# Reading a nanobody's interface with ribosomal protein bS16

The target is small ribosomal subunit protein bS16: MVVIRLARFGRKKRPFYRIVVTDSRKRRDSGWIESIGYYNPLTDPVTVKIDEERLNYWLGVGAKMSERVKKLSGK

The starting binder is a nanobody (VHH) of 118 residues: QVQLQESGGGLVQAGGSLRLSCAASGSTVEDNTNGWYRQAPGKEREFVAAILRNGRTVYADSVKGRFTISRDNAKNTVYLQMNSLKPEDTAVYYCAVHERSRRGKDYWGQGTQVTVSS

Co-folded model of the target and the binder:
Amino acid sequence: MVVIRLARFGRKKRPFYRIVVTDSRKRRDSGWIESIGYYNPLTDPVTVKIDEERLNYWLGVGAKMSERVKKLSGK
Amino acid sequence: QVQLQESGGGLVQAGGSLRLSCAASGSTVEDNTNGWYRQAPGKEREFVAAILRNGRTVYADSVKGRFTISRDNAKNTVYLQMNSLKPEDTAVYYCAVHERSRRGKDYWGQGTQVTVSS
Repeated sequence: MVVIRLARFGRKKRPFYRIVVTDSRKRRDSGWIESIGYYNPLTDPVTVKIDEERLNYWLGVGAKMSERVKKLSGK
Repeated sequence: QVQLQESGGGLVQAGGSLRLSCAASGSTVEDNTNGWYRQAPGKEREFVAAILRNGRTVYADSVKGRFTISRDNAKNTVYLQMNSLKPEDTAVYYCAVHERSRRGKDYWGQGTQVTVSS
């Protein structure tokens, strides 16, 4: 099963996230299939960028969003 | 600068096989996710297969058991072995590199046509 989740970058207390499509069978492995956006909580206002076409494609083929991605995407 | 060049496409009869190649420059294939996608006229770009940095592979359900993605790190090249081809596999096939850094970009080849006749 394919999931859409956040991948964390940055230093302790200075996070930056990419929004990625990955295989749900592998928790926090070092790989993802495709990156579809990013989330920087340290900007003001916070930065969220999501490629809506790719998000909709992956949802259409059965990918599931993590709770954090659901909140960021508003879906 | 990352450049990707697909080759190996062509016309093949149903049940046949083709092997696509994607030669990369400016990027090391083993350090990134490499993917194959396809697009038929009037359809969205469809995921086909990926090989992850750790060597694990992921396939679309429609190609599982028929297609195999692999890479040759010495040649910096990614392959897609396509067996038991069906007319439904007809599309332009694109290779892609998904950079895994904070500000990494996606790179795409220009595509190679695969046509499967009945």

The site spans strands, loops and a helix of the target. In the starting model, the binder's CDR3 loop hydrogen bonds to target R18 through the backbone of E99, S101 and G104, while binder R102 rests against target F9 and F16. CDR1 and CDR2 meet the target around K26, W32 and I33. From the binder's framework, Y37 hydrogen bonds to target E34, and F47 lies against target I33, Y57 and W58.

All structures and outcomes here are computed predictions, not laboratory measurements. Residues are numbered sequentially along each chain, without an antibody numbering scheme. Each round alters the working design, meaning the best binder so far, and its substitutions carry forward only if they improve on it.

## CDR3 and the target's R18

What is the verdict on S101G? Neutral: predicted binding is about the same. Binder S101 hydrogen bonds to target R18 through its backbone, and glycine keeps that bond. The serine hydroxyl seems to add little in this setting. With no clear gain, the working design keeps S101.

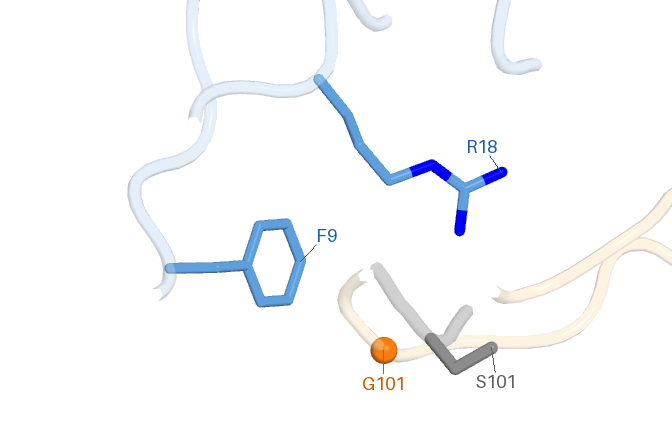
S101G beside target F9 and R18, with the old side chain in gray, the new one in orange and the target's residues in blue. Here and below, any dashes link polar atoms that lie close in one sampled model; only those that persist from model to model count as bonds in the text.

Is the S101V variant predicted to be the better binder? No, it is predicted to be worse. The variant cannot be placed reliably on the target, so the fate of the backbone bond to target R18 is unknown. Valine branches right next to the backbone and may crowd the loop or restrict its shape.

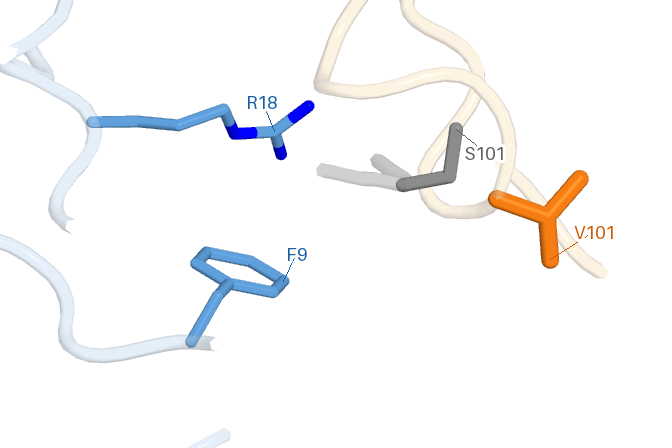
S101V near target F9 and R18.

Where does G104N stand relative to the working design? Behind it in predicted binding. Binder G104 also offers its backbone to target R18, and the asparagine variant has no dependable bound structure to compare. Glycine fits tight spaces and adopts backbone angles that most residues resist, and either property could matter here.

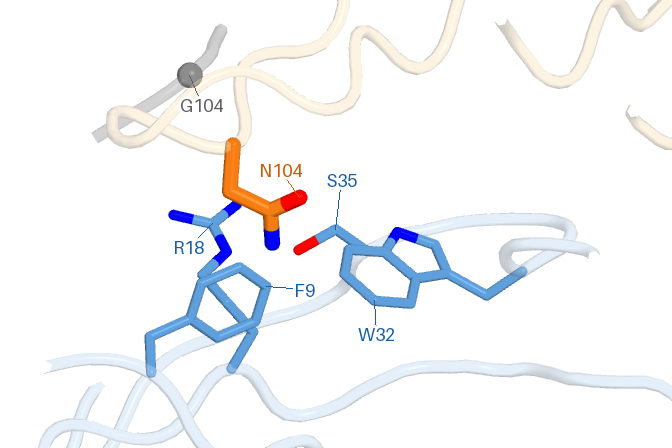
G104N with target F9, R18, W32 and S35.

## CDR2 and CDR3 on either side of the target's W32

How does L52I fare? It is neutral, with little change in expected binding. In CDR2, the leucine touches target W32, whereas the isoleucine sits against target S30 and G31. The two side chains are equal in size and similarly nonpolar, and the exchange of neighbours appears to be an even trade. L52 stays.

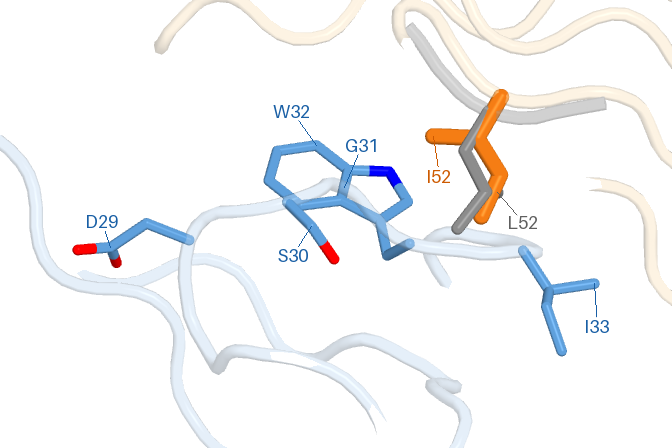
L52I along the target stretch from D29 to I33.

Does R102M make a better binder? No, the prediction is comparable. Methionine lies against target F9 and F16 just as arginine does, and binder R53 gains a backbone-to-backbone hydrogen bond with target S30. This suggests that the aromatic rings use arginine's long side chain as a surface and can do without its charge. The working design retains R102.

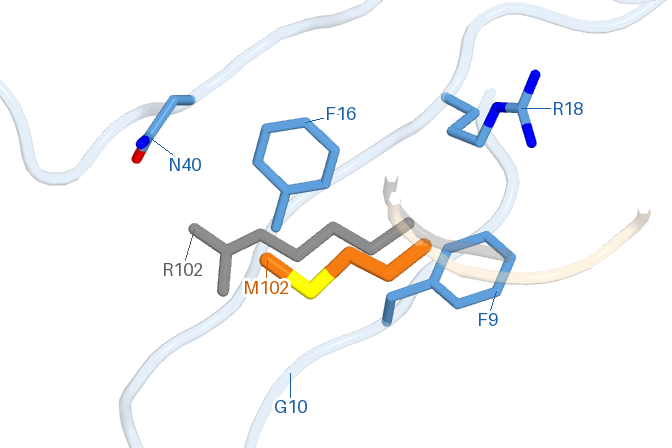
R102M with target F9, G10, F16, R18 and N40.

Where does the pairing of V58T and S101R land? Behind the working design, with weaker predicted binding. Beforehand, binder V58 touches target I33 and the binder's S101 backbone bonds to target R18; afterwards, the binding geometry is uncertain. Threonine brings a hydroxyl to a nonpolar contact and arginine adds bulk and positive charge near target R18, so either could be responsible.

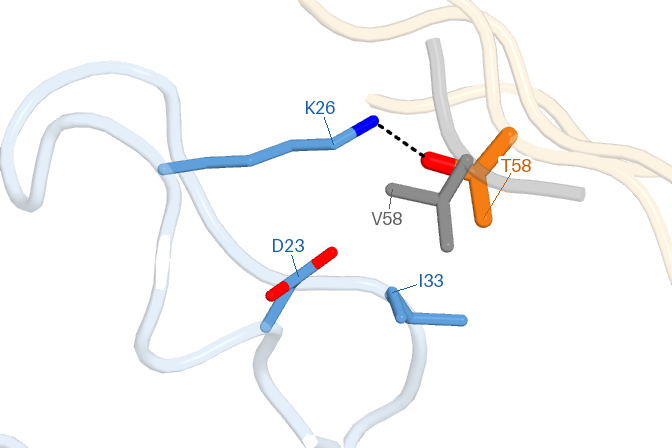
V58T with target D23, K26 and I33.

What is the verdict on A50F with S101M? Strongly unfavourable: predicted binding is far weaker. Binder A50, in CDR2, only grazes target I33, but a light contact need not mean there is room for a ring. Methionine likewise enlarges a small residue beside target R18. Crowding is plausible at either place, though no trustworthy model of the complex is available to show it.

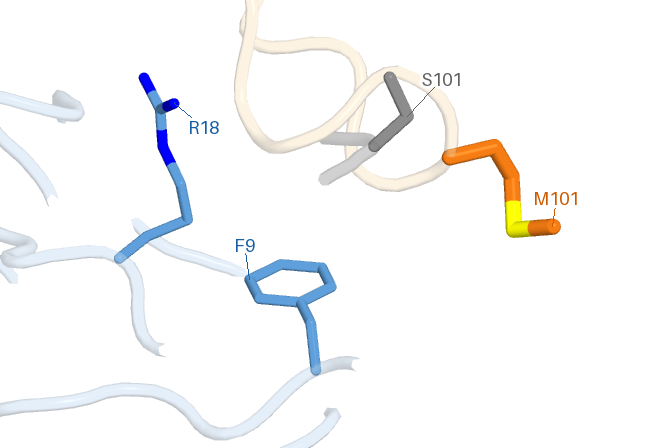
S101M near target F9 and R18.

Is a variant carrying N54R and E99V expected to bind better? No, about equally. Binder position 54 trades a faint contact with target S30 for a faint one with target D29, without forming a salt bridge. Binder position 99 gives up its backbone bond to target R18 and just brushes target W32, while binder R45 settles against target R54. That backbone bond is evidently dispensable in this combination, but neither substitution is kept.

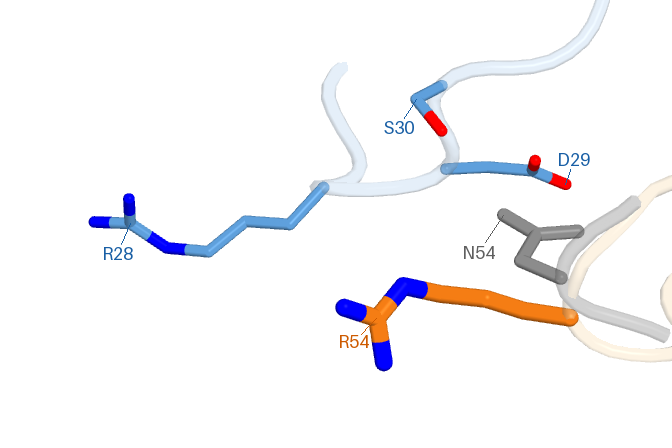
N54R beside target R28, D29 and S30.

How does E99Q with R102V compare with the working design? It falls behind in predicted binding. Binder Q99 lacks the backbone bond to target R18 and only skims target R18 and W32, while binder V102 still meets target F9 and F16. The previous round loses the same bond at no net cost, so the contacts do not readily explain the decline, and neither substitution can be singled out.

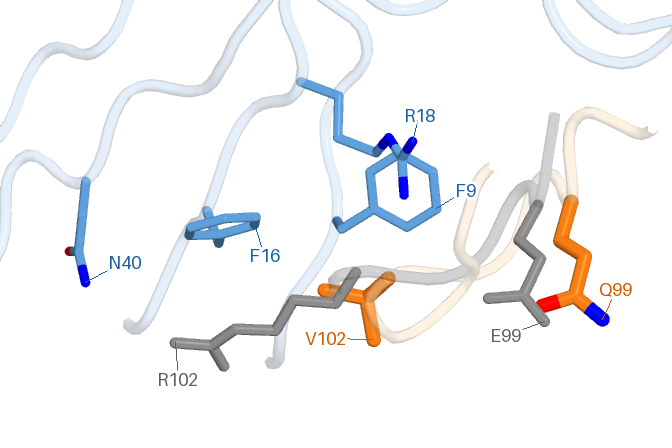
R102V and E99Q with target F9, F16, R18 and N40.

## CDR3 and CDR1 along the target's strands

What comes of G104L? An unfavourable result, with weaker computed binding. The glycine backbone bonds to target R18, but the leucine variant finds no well-defined place on the target. Since polar asparagine and nonpolar leucine both do worse, the likelier problem is having a side chain here at all.

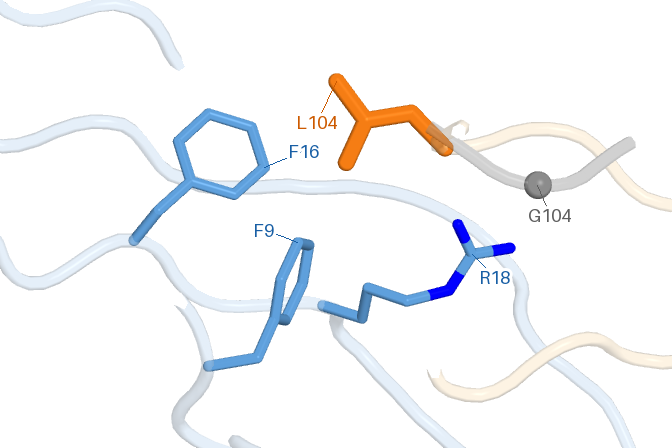
G104L with target F9, F16 and R18.

Is G104Y predicted to bind better? No, far worse. Again the bound arrangement is too uncertain to say what replaces glycine's bond to target R18. A large aromatic ring would plausibly aggravate any shortage of room in this part of CDR3.

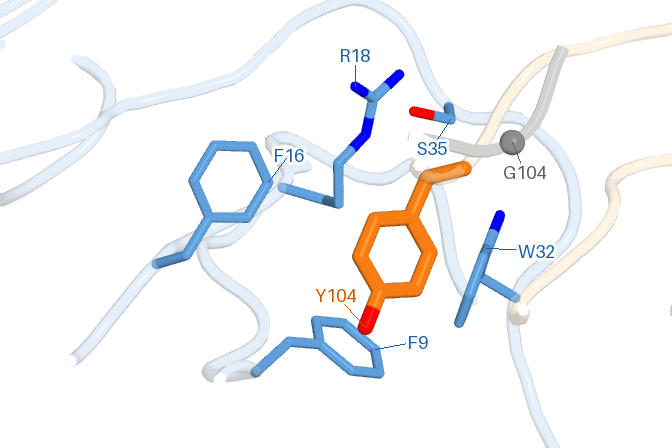
G104Y among target F9, F16, R18, W32 and S35.

Where does T33L with S101W stand? Far behind the working design in predicted binding. Binder T33, in CDR1, hydrogen bonds to the backbone of target W32 and touches target I33, while binder S101 bonds to target R18. Both replacements add bulk close to the target. The variant yields no reliable contacts, and this round cannot divide the loss between them.

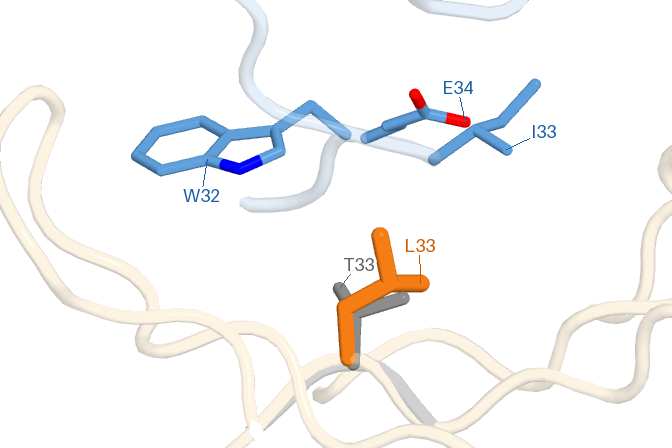
T33L, with the variant laid onto the earlier design's pose, beside target W32, I33 and E34.

What is the verdict on R102K? Unfavourable: modelled binding weakens. Lysine keeps the charge but holds no consistent contact with the target, abandoning its F9 and F16. Elsewhere, binder T33 leaves target I33, binder Y37 and A50 engage that residue, and binder R53 bonds to the backbone of target D29. Set beside the neutral methionine result, this suggests that covering the aromatic patch matters more than preserving the charge.

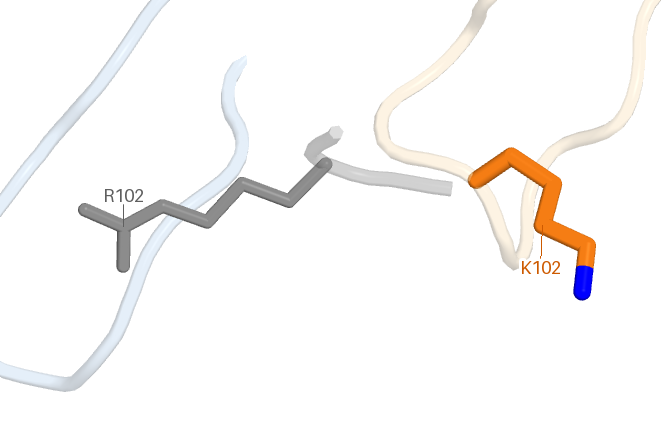
R102K, with the old binder laid onto the new pose and no target residue close enough to be drawn.

Is T33V predicted to be the better binder? Yes, and it becomes the working design. Valine has threonine's shape with a methyl in place of the hydroxyl, so it gives up the bond to the backbone of target W32 and nestles against target G31 and W32 instead of I33. Binder R53 also gains a salt bridge with target D29, along with a backbone hydrogen bond and close contact with target S30. The benefit may come partly from this adjustment in CDR2.

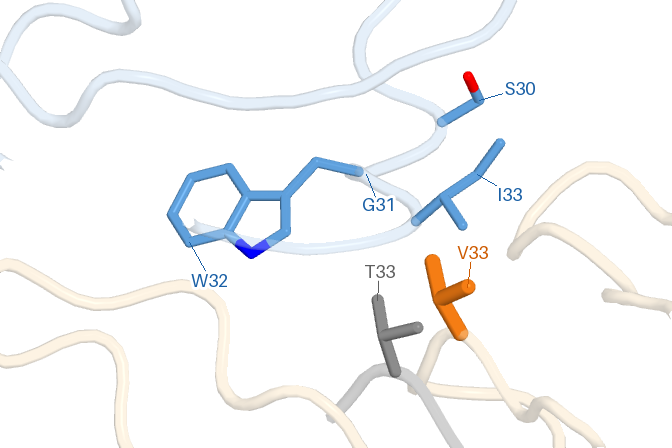
T33V with target S30, G31, W32 and I33.

Where does S101W stand against this working design? Far behind in expected binding. With V33 in the binder, S101 makes only glancing contact with target F9, R18 and W32, and the tryptophan variant cannot be positioned with any certainty. Here tryptophan alone is enough for a large loss, which suggests that the position needs to stay small even when it contributes little directly.

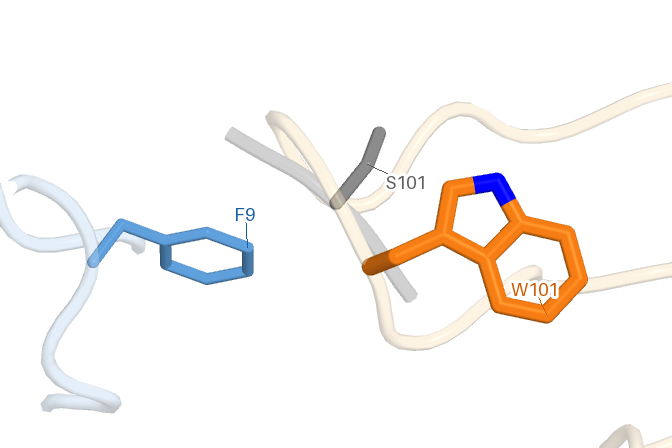
S101W beside target F9.

## The CDR loops from the target's K26 to its R18

How does R56S fare? Favourably: predicted binding improves, and S56 joins V33 in the working design. Before the substitution, binder R56 forms a salt bridge with target D23, but it also presses against target R25 and lies near target R27, both positively charged. Serine rests against target K26, which also gains a contact with binder L52 and a hydrogen bond with the backbone of binder T57.

Relief of charge repulsion and a closer fit probably explain the gain. It comes even though the bridge to target D23 disappears, as do those from binder R53 and R100 to target D29.

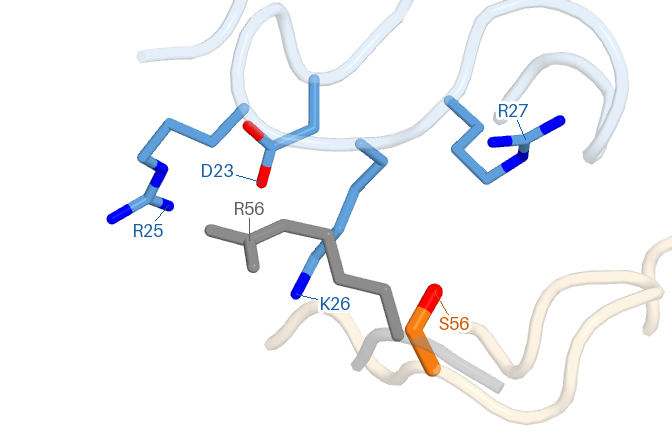
R56S with target D23, R25, K26 and R27.

Is V33T together with S101G predicted to bind better? Yes, and both carry forward. Binder T33 recovers its bond to the backbone of target W32 and its contact with target I33, while binder G101 makes the backbone bond to target R18 that serine has lost. Binder H98 meets target E34, although binder Y37 loses a bond to the backbone of target I33 and binder R100 leaves target W32.

Neither substitution can take the credit alone. In earlier rounds S101G is neutral and valine beats threonine, so the worth of a residue appears to depend on the rest of the binder.

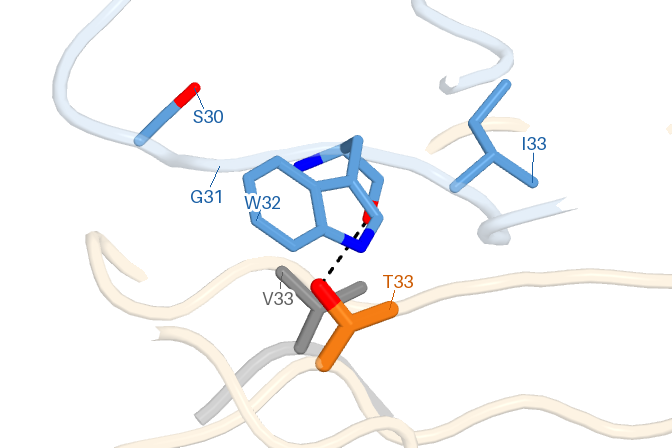
V33T with target S30, G31, W32 and I33.

Where does G101Y stand relative to the working design? Far behind in predicted binding. Tyrosine loses glycine's bond to target R18 and finds no lasting contact of its own. Binder R103 picks up a backbone bond to target R18, but binder E99 loses its own, binder R102 leaves target F9, and binder T33 leaves target I33. The ring seems to displace the loop, with effects reaching CDR1.

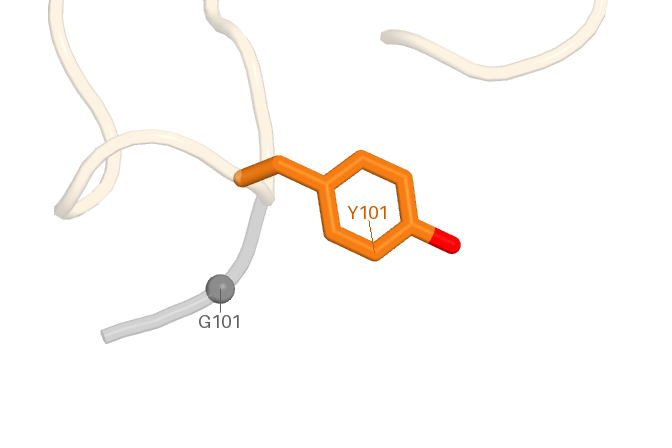
G101Y, with the old binder laid onto the new pose and no target residue near enough to be drawn.

What is the verdict on G104Q? Strongly unfavourable, with far weaker predicted binding. In place of glycine's backbone bond, glutamine makes its own hydrogen bond to target R18 and lies against target F9 and R18. However, binder E99 loses its bond to target R18, binder R102 parts from target F16, and binder R53 no longer rests against target S30. The added side chain apparently costs its neighbours more than it supplies.

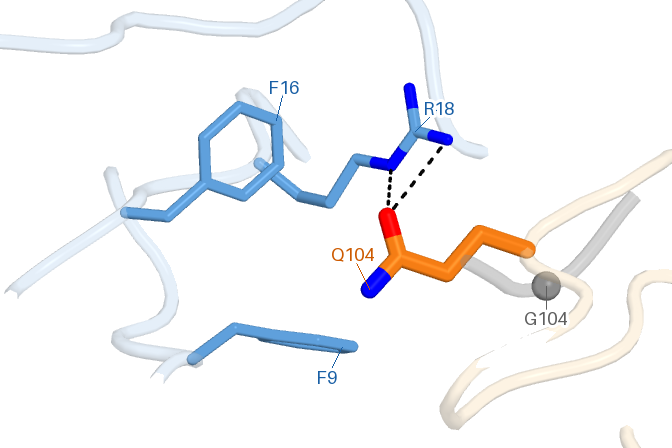
G104Q with target F9, F16 and R18.

## The whole interface

The best design overall comes from the round combining V33T and S101G: QVQLQESGGGLVQAGGSLRLSCAASGSTVEDNTNGWYRQAPGKEREFVAAILRNGSTVYADSVKGRFTISRDNAKNTVYLQMNSLKPEDTAVYYCAVHERGRRGKDYWGQGTQVTVSS

Because binder position 33 returns to threonine, this design differs from the start only by R56S and S101G. It is predicted to bind far better than the starting nanobody, and its interface is modelled with confidence.

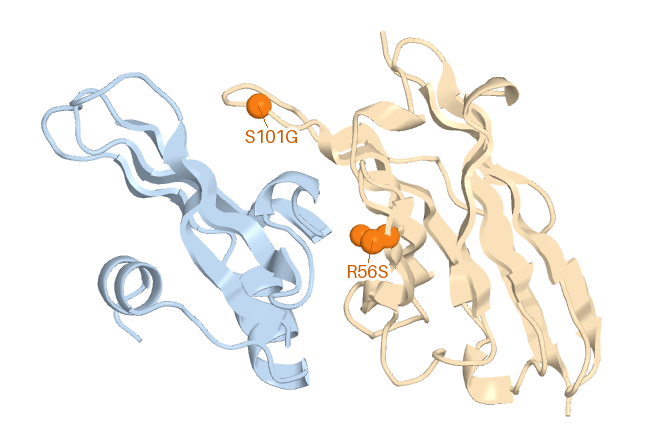
The whole final complex, with the target in pale blue, the binder in pale orange and the side chains that differ from the start as orange spheres.

What does this target want from a binder? Around target R18, the predictions favor a CDR3 that offers its backbone at positions 99, 101 and 104. Glycine outperforms every alternative tried at 104, and 101 suits glycine or serine. Target F9 and F16 appear to want a side chain that stays against their rings, as arginine or methionine does at binder position 102.

Near the target's positively charged R25, K26 and R27, the predictions favor small, uncharged serine over arginine at binder position 56. Beside target W32, they favor a compact, branched residue at binder position 33, threonine or valine depending on the surrounding sequence. The binder's framework also supplies Y37 against target E34 and F47 against target I33, Y57 and W58, although no round tests these residues.

The predictions argue against bulk at binder positions 101 and 104, lysine at 102 and positive charge at 56. They also favor judging a substitution by the whole interface, since a new hydrogen bond can accompany a large loss and a lost salt bridge can accompany a gain.